# Design review: a nanobody against a Pseudomonas transcriptional repressor

The target is the glycine cleavage system transcriptional repressor from Pseudomonas; the chain shown may be one domain of it.

Target sequence: MVRSATLESRPEALPYVAYVSSAYRPDIINELCQFFIDHNVELENLICDTYQAPQTGGTMLNATFTVTLPAGTQISWLRDQFLDFADALNLDALIEPWRPQAPM

Starting nanobody, numbered sequentially along the chain: QVQLVEYGGGSVQAGGYLRLSCVASGSISSILLMGWYRQAPGKERELVASIFISGYTDYADSVKGRFTISRDNAKNTVYLQMNSLKPEDTAVYYCAAPDKRTLEYDYWGQGTQVTVSS

Folding the sequences together gives this model.
Amino acid sequence: MVRSATLESRPEALPYVAYVSSAYRPDIINELCQFFIDHNVELENLICDTYQAPQTGGTMLNATFTVTLPAGTQISWLRDQFLDFADALNLDALIEPWRPQAPM
Amino acid sequence: QVQLVEYGGGSVQAGGYLRLSCVASGSISSILLMGWYRQAPGKERELVASIFISGYTDYADSVKGRFTISRDNAKNTVYLQMNSLKPEDTAVYYCAAPDKRTLEYDYWGQGTQVTVSS
């Protein structure tokens, strides 16, 4: 058998935005960052905000992660992993492709 | 899961204004993305405006500069301020939210009629 040498092409990395909301507790951001580390997702930016929500009885956290997924990532699989992780932690979460119109 | 209820529809003259609100409720306390759609008689539903929990917004070209979407996270409520209304804005307006796994808009309110007479 003759081995066919194929030059490896490097697919372009894909930018995404993850939105997370939950009742505040101090370890949420570290847990989310660890998820991204474990999946080789590079964190580009993080914006956090808090507000008081009468329906929940306390402080809510909103976090917006701008991330870069590894080239070749199956986004449907990674989204399911992320959402399962968020569900296990009682977080509301959404992840979608980065929008070109979003401010930097 | 998610329940959406629209308020604020009605009849106005061309050039007038209306403010719609969409109150969300359910087993999850936060709605991360919400959109306003409209459907005129004989036409398909079209996206009018959307807003993320972060405050980022998007608008259809036909309403840019006239409509403003906003949200109050503490009330889990999204508003649509509709200014400089035209007869072609006449439609049933729906608020909608996507399923987090498919990202398709699967949760809809019952709609509120907006009528703009010339």

The structures here, and every effect on binding, are computed by prediction models; they are presumably reasonable guesses, not measurements.

1. The first variant puts glycine in place of Ser54, in CDR2. It ranks worse than the starting design, which stays the current lead. Ser54 packs against the target's Tyr19, whereas Gly54 has no steady contact with the target. The likely reason is simple: glycine has no side chain with which to cover that tyrosine.

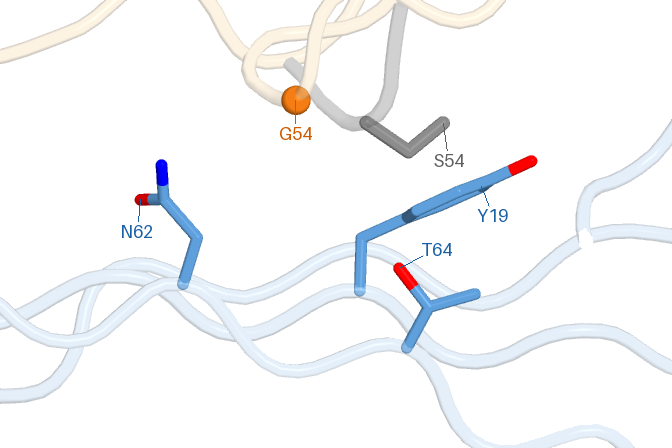
Glycine in place of Ser54, near the target's Tyr19, Asn62 and Thr64; the old side chain is gray, the new one orange and the target's residues blue. Only one of the repeated predictions is pictured each time, with dashes for its possible hydrogen bonds; the discussion ignores those that don't recur across predictions.

2. This variant carries glutamine in place of Tyr56, also in CDR2. Predicted affinity is about level with the current lead, so the lead is kept. Tyr56 rests on the target's Pro103, and Gln56 rests on the target's Gln101 instead. One modest contact replaces another, which may be why little changes.

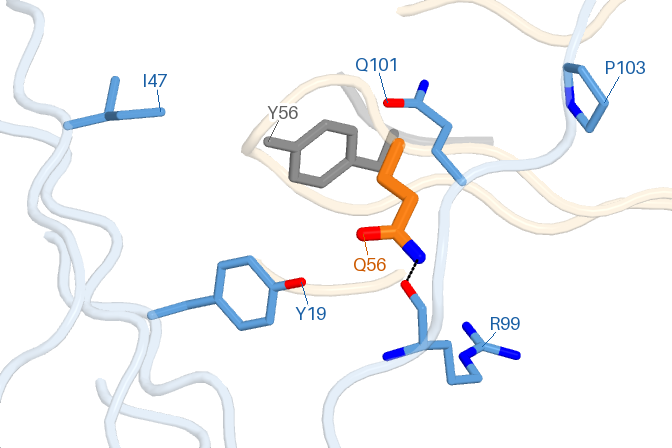
Glutamine in place of Tyr56, with the target's Tyr19, Ile47, Arg99, Gln101 and Pro103.

3. Here the edit is tyrosine in place of Phe52, in CDR2. It comes out ahead in the prediction and becomes the current lead. Phe52 packs on the target's Tyr19, Glu96 and Arg99. Tyr52 keeps Tyr19 and Glu96, trades Arg99 for Leu94, and adds a hydrogen bond to Glu96. Ser30, in CDR1, loses its backbone hydrogen bond to the target's Asp92. A plausible reading is that tyrosine keeps the aromatic surface while its hydroxyl gives the acidic Glu96 a polar partner.

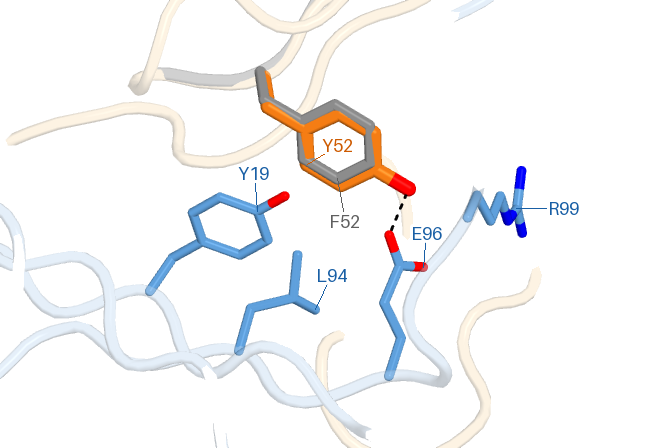
Tyrosine in place of Phe52, with the target's Tyr19, Leu94, Glu96 and Arg99.

4. The next edit is asparagine in place of Ser54, the CDR2 position seen in the first variant. It ranks better, and the current lead now carries both Tyr52 and Asn54. Asn54 packs on the target's Tyr19 just as Ser54 does, and the backbone hydrogen bond from Ser30 to Asp92 returns. The larger side chain may cover Tyr19 a little better, but the contacts alone don't settle it.

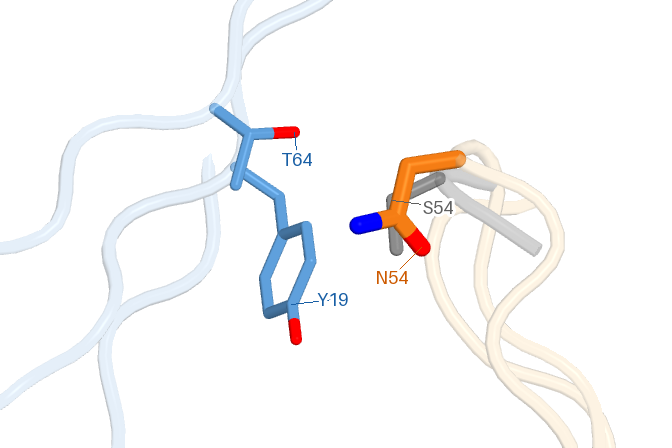
Asparagine in place of Ser54, with the target's Tyr19 and Thr64.

5. This variant has tyrosine in place of Leu103, in CDR3. It comes out behind the current lead, which stands. Leu103 packs on the target's Arg79, Leu94 and Glu96. Tyr103 keeps all three, adds Ile95, and forms a hydrogen bond to the backbone of Ile95. On paper that is a gain, so the contacts don't explain the lower ranking.

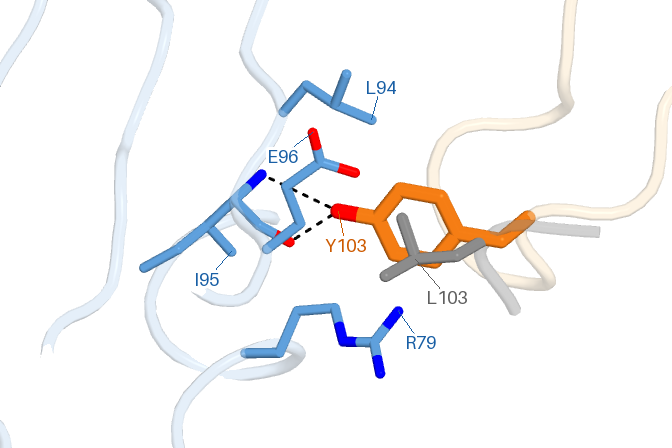
Tyrosine in place of Leu103, with the target's Arg79, Leu94, Ile95 and Glu96.

6. Three edits arrive together: glutamate in place of Ser30, histidine in place of Tyr56 and phenylalanine in place of Leu103. Predicted affinity is far lower, and the current lead stays. Ser30 gives up its hydrogen bonds to the target's Ser21 and Asp92, while Glu30 bonds to Tyr51. His56 still packs on Gln101 and adds a hydrogen bond to it; Phe103 keeps Leu94 and Glu96 but leaves Arg79. A negative charge near Asp92 is a possible cause, though the three edits can't be separated.

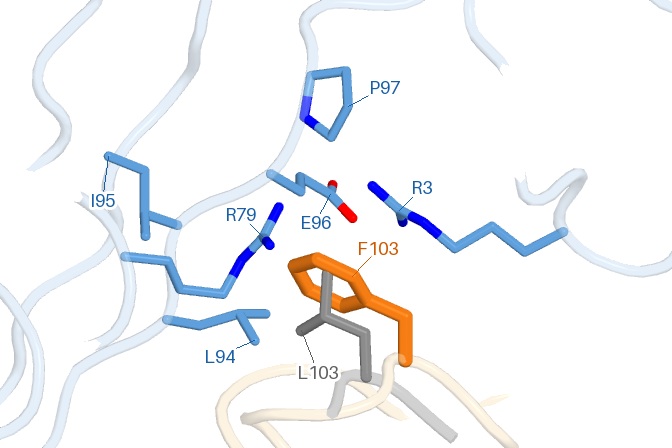
Phenylalanine in place of Leu103, with the target's Arg3, Arg79, Leu94, Ile95, Glu96 and Pro97.

7. Another triple edit falls in CDR1: threonine in place of Ser30, tyrosine in place of Leu32 and aspartate in place of Leu33. It ranks worse, and the lead is unchanged. The whole binder shifts on the target. Thr30 only grazes Ser21 and Asp92, Tyr32 hydrogen-bonds to the backbone of Ala93, and Tyr52 loses both Tyr19 and Glu96. Asn54 and Tyr56 pick up Arg99 instead. Asp33 now lies close to Glu96, so repulsion between like charges may contribute, but no single edit can be blamed.

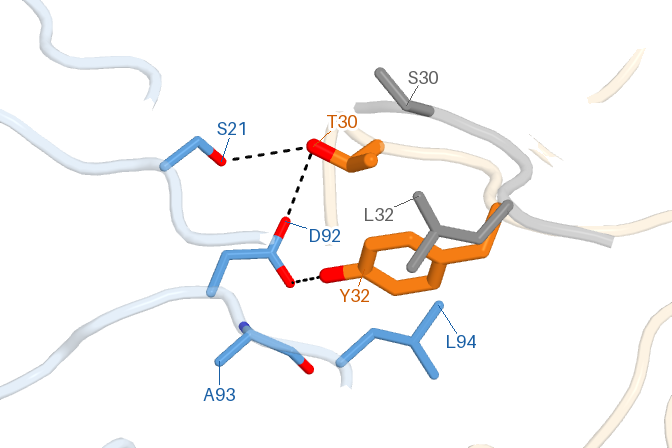
Tyrosine in place of Leu32 and threonine in place of Ser30, with the old binder laid onto the new pose and the target's Ser21, Asp92, Ala93 and Leu94.

8. This variant combines phenylalanine in place of Tyr52, serine in place of Asn54 and phenylalanine in place of Tyr56, all in CDR2. In the prediction it comes out far behind the current lead, which is retained. Phe52 still packs on the target's Tyr19 and Glu96 but drops the hydrogen bond to Glu96. Ser54 keeps Tyr19, Phe56 keeps Gln101, and Ser30 loses its backbone bond to Asp92. Less polar bonding fits the result, with the share of each edit unknown.

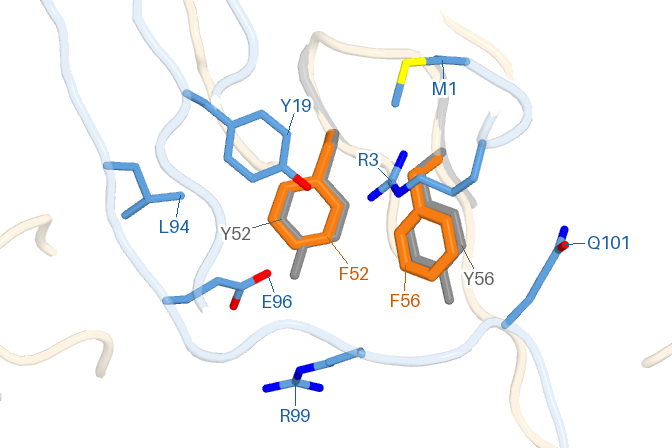
Phenylalanine in place of Tyr56 and of Tyr52, with the target's Met1, Arg3, Tyr19, Leu94, Glu96, Arg99 and Gln101.

9. The edit is lysine in place of Arg101, in CDR3. The variant ranks worse, leaving the current lead in place. Arg101 forms salt bridges with the target's Asp80, Asp84 and Asp87 and packs on Leu83; Lys101 keeps only Leu83. Elsewhere, Ile28 gains packing on Asp92 as Ser30 loses its backbone bond there. Lysine has the same charge, but arginine's broader charged group is probably better at serving several aspartates at once.

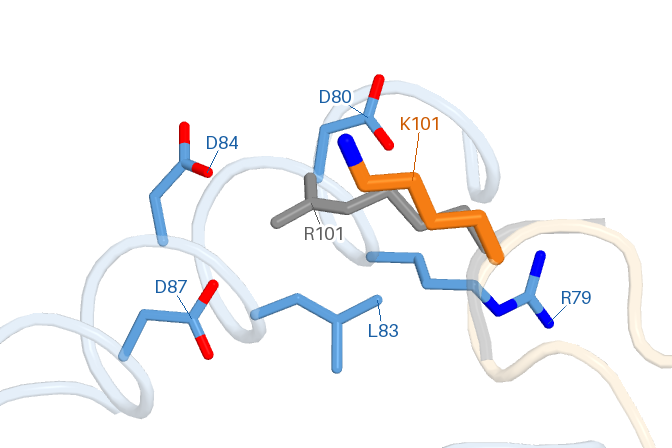
Lysine in place of Arg101, with the target's Arg79, Asp80, Leu83, Asp84 and Asp87.

10. Phenylalanine in place of Tyr52, serine in place of Asn54 and leucine in place of Pro98, in CDR3, are made together. Predicted affinity is far lower, and the lead carries on. The model can't place this binder with confidence, so its new contacts can't be read. In the lead, Pro98 has no steady contact with the target, while Tyr52 and Asn54 both pack on Tyr19. The cause stays open.

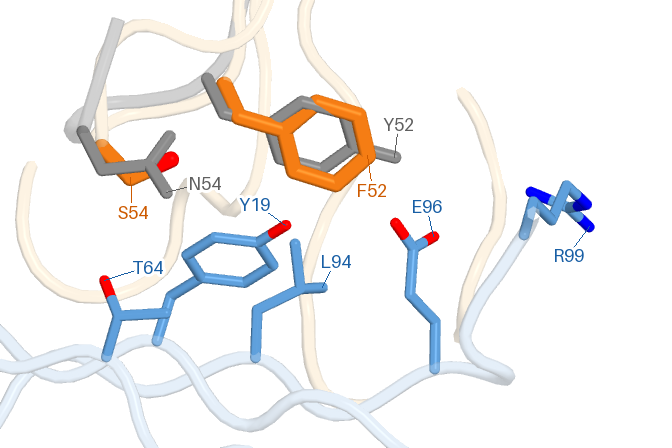
Phenylalanine in place of Tyr52 and serine in place of Asn54, laid onto the earlier design's pose, with the target's Tyr19, Thr64, Leu94, Glu96 and Arg99.

11. Phenylalanine in place of Leu103 is now made by itself. It comes out behind, so Leu103 stays in the current lead. Phe103 holds the target's Arg79 and Glu96 but swaps Leu94 for Pro97, while the Ser30 side chain gains a hydrogen bond to Asp92. The bulkier ring may fit this spot less well than leucine.

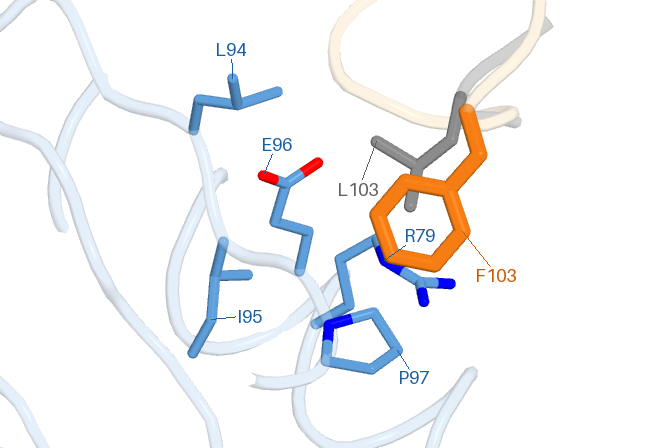
Phenylalanine in place of Leu103, with the target's Arg79, Leu94, Ile95, Glu96 and Pro97.

12. Here glutamate stands in place of Arg101. The variant ranks far worse, and the current lead is kept. All three salt bridges, to Asp80, Asp84 and Asp87, disappear, and Glu101 packs only on Leu83. Leu103 also leaves Arg79, though Tyr59 gains Met104. Reversing the charge in front of three aspartates most likely turns attraction into repulsion.

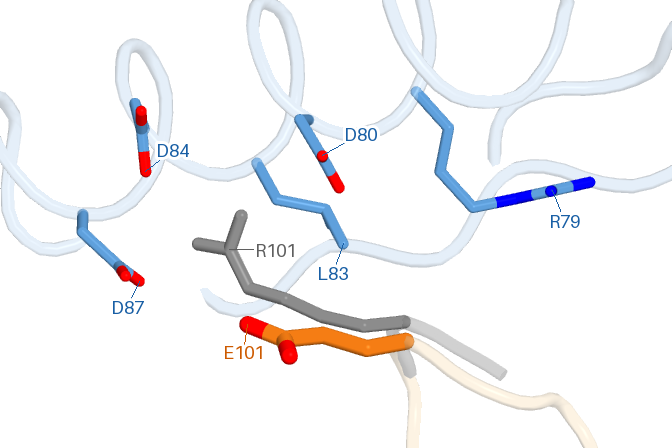
Glutamate in place of Arg101, with the target's Arg79, Asp80, Leu83, Asp84 and Asp87.

13. Phenylalanine in place of Tyr52 is the only edit this time. Predicted affinity is lower, and Tyr52 remains in the lead. Phe52 packs on the target's Tyr19 and Glu96 as before but has no hydrogen bond to Glu96. Ile53 also lets go of Tyr19, while Ser30 gains a hydrogen bond to Asp92. The missing hydroxyl is the likeliest reason.

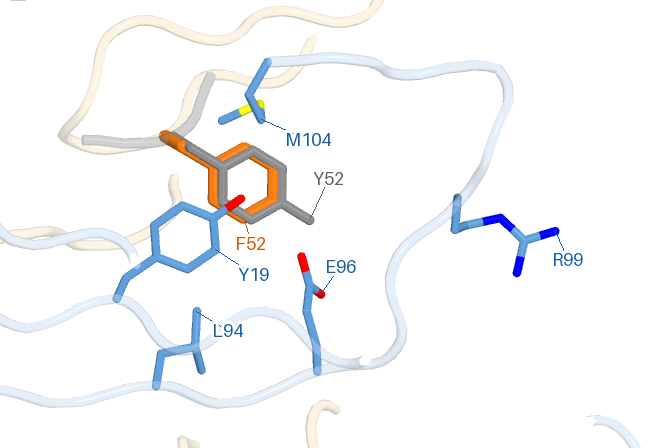
Phenylalanine in place of Tyr52, with the target's Tyr19, Leu94, Glu96, Arg99 and Met104.

14. Three edits come together: isoleucine in place of Leu33, leucine in place of Ile53 and aspartate in place of Tyr56. The variant ranks better and becomes the current lead. Ile33 adds the target's Tyr19 to Leu94, Leu53 adds Val20 to Tyr19 and Asn62, and Asp56 forms a salt bridge with Arg99. Tyr52 gives up its contacts with Glu96. Opposite charges at Asp56 and Arg99 may well help, but the credit can't be divided.

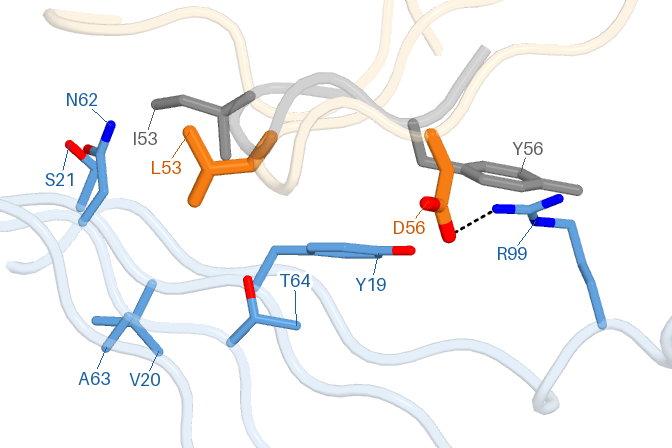
Leucine in place of Ile53 and aspartate in place of Tyr56, with the target's Tyr19, Val20, Ser21, Asn62, Ala63, Thr64 and Arg99.

15. This variant has arginine in place of Ser29, methionine in place of Ile33 and proline in place of Asp56. It comes out behind the current lead, which stays. Arg29 gains a salt bridge with the target's Asp92 and packs on Met60. Met33 trades Tyr19 for Glu96, and Pro56 rests on Pro103 without the salt bridge to Arg99. Losing that charge pair may outweigh the gain at Arg29, though the edits aren't tested apart.

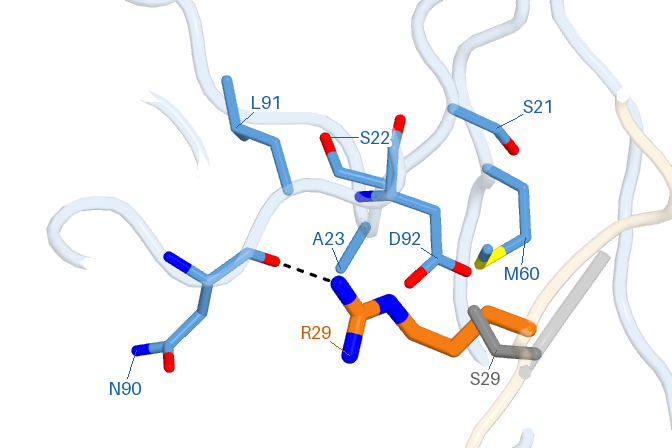
Arginine in place of Ser29, with the target's Ser21, Ser22, Ala23, Met60, Asn90, Leu91 and Asp92.

16. The edit is valine in place of Leu53. Predicted affinity is far lower, and the lead keeps Leu53. Val53 holds the target's Tyr19 but loses Val20 and Asn62. Leu32 and Ile33 leave Tyr19 too, even as Tyr52 regains its hydrogen bond to Glu96. Valine's shorter side chain probably fills this patch less fully.

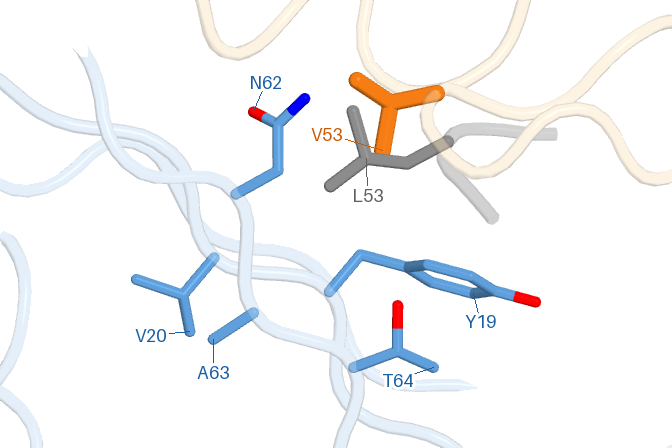
Valine in place of Leu53, with the target's Tyr19, Val20, Asn62, Ala63 and Thr64.

17. Serine in place of Asn54 is made alone. It ranks about the same as the current lead, which is retained. Both side chains pack on the target's Thr64, in keeping with the near tie.

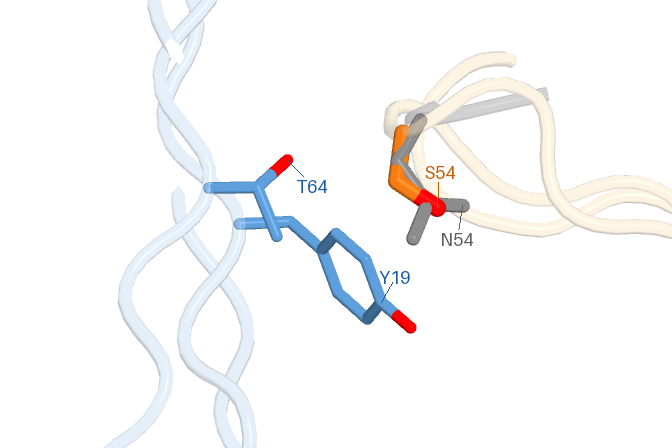
Serine in place of Asn54, with the target's Tyr19 and Thr64.

18. Alanine in place of Leu32, isoleucine in place of Leu53 and phenylalanine in place of Asn54 are combined. The variant comes out far behind, and the current lead stands. Ala32 keeps only Leu94, Ile53 only Tyr19, while Phe54 gains Tyr19 and Asn62. Ser30 loses its bonds to Ser21 and Asp92. Less greasy cover from Ala32 may matter, but the edits can't be separated.

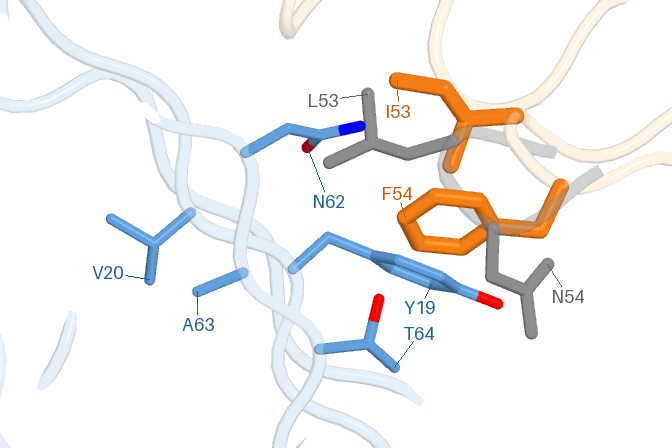
Phenylalanine in place of Asn54 and isoleucine in place of Leu53, with the target's Tyr19, Val20, Asn62, Ala63 and Thr64.

The overall best is the lead from the fourteenth variant, with Ile33, Tyr52, Leu53, Asn54 and Asp56. It ranks far better than the starting design in the prediction.

Final nanobody: QVQLVEYGGGSVQAGGYLRLSCVASGSISSILIMGWYRQAPGKERELVASIYLNGDTDYADSVKGRFTISRDNAKNTVYLQMNSLKPEDTAVYYCAAPDKRTLEYDYWGQGTQVTVSS

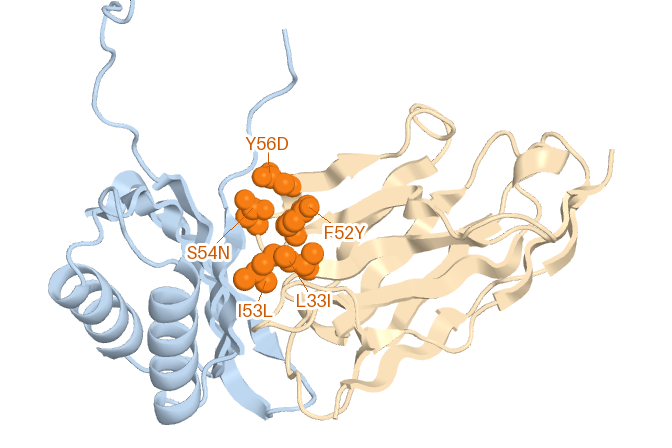
The whole final complex, target pale blue and binder pale orange, with the side chains that differ from the start as orange spheres.

What this target wants, as far as the predictions go, is a binder matched to three kinds of surface. Its aspartates at 80, 84 and 87 favor arginine at binder position 101; lysine ranks worse and glutamate far worse. Lys100 also pairs with Asp87, but is never varied.

The surface around the target's Tyr19, Val20 and Leu94 favors greasy or aromatic side chains. Position 53 favors leucine over valine; isoleucine is less certain, as it is only compared alongside other edits. Position 52 favors tyrosine over phenylalanine, although its bond to Glu96 is absent from the final design and so can't be the whole story. Position 103 favors leucine over either aromatic tried. Leu32 and Ile33 look useful, but are never tested alone.

The target's Arg99 suits an acidic partner, such as Asp56 or Asp58, though Asp56 is tested only in company. At position 54, glycine is best avoided; asparagine beats serine in an earlier lead but only matches it in the final one. Ser30 is worth keeping for its bonds to Ser21 and Asp92, with the caution that its replacements always come with other edits. Above all, the predictions advise against negative charge facing the aspartates.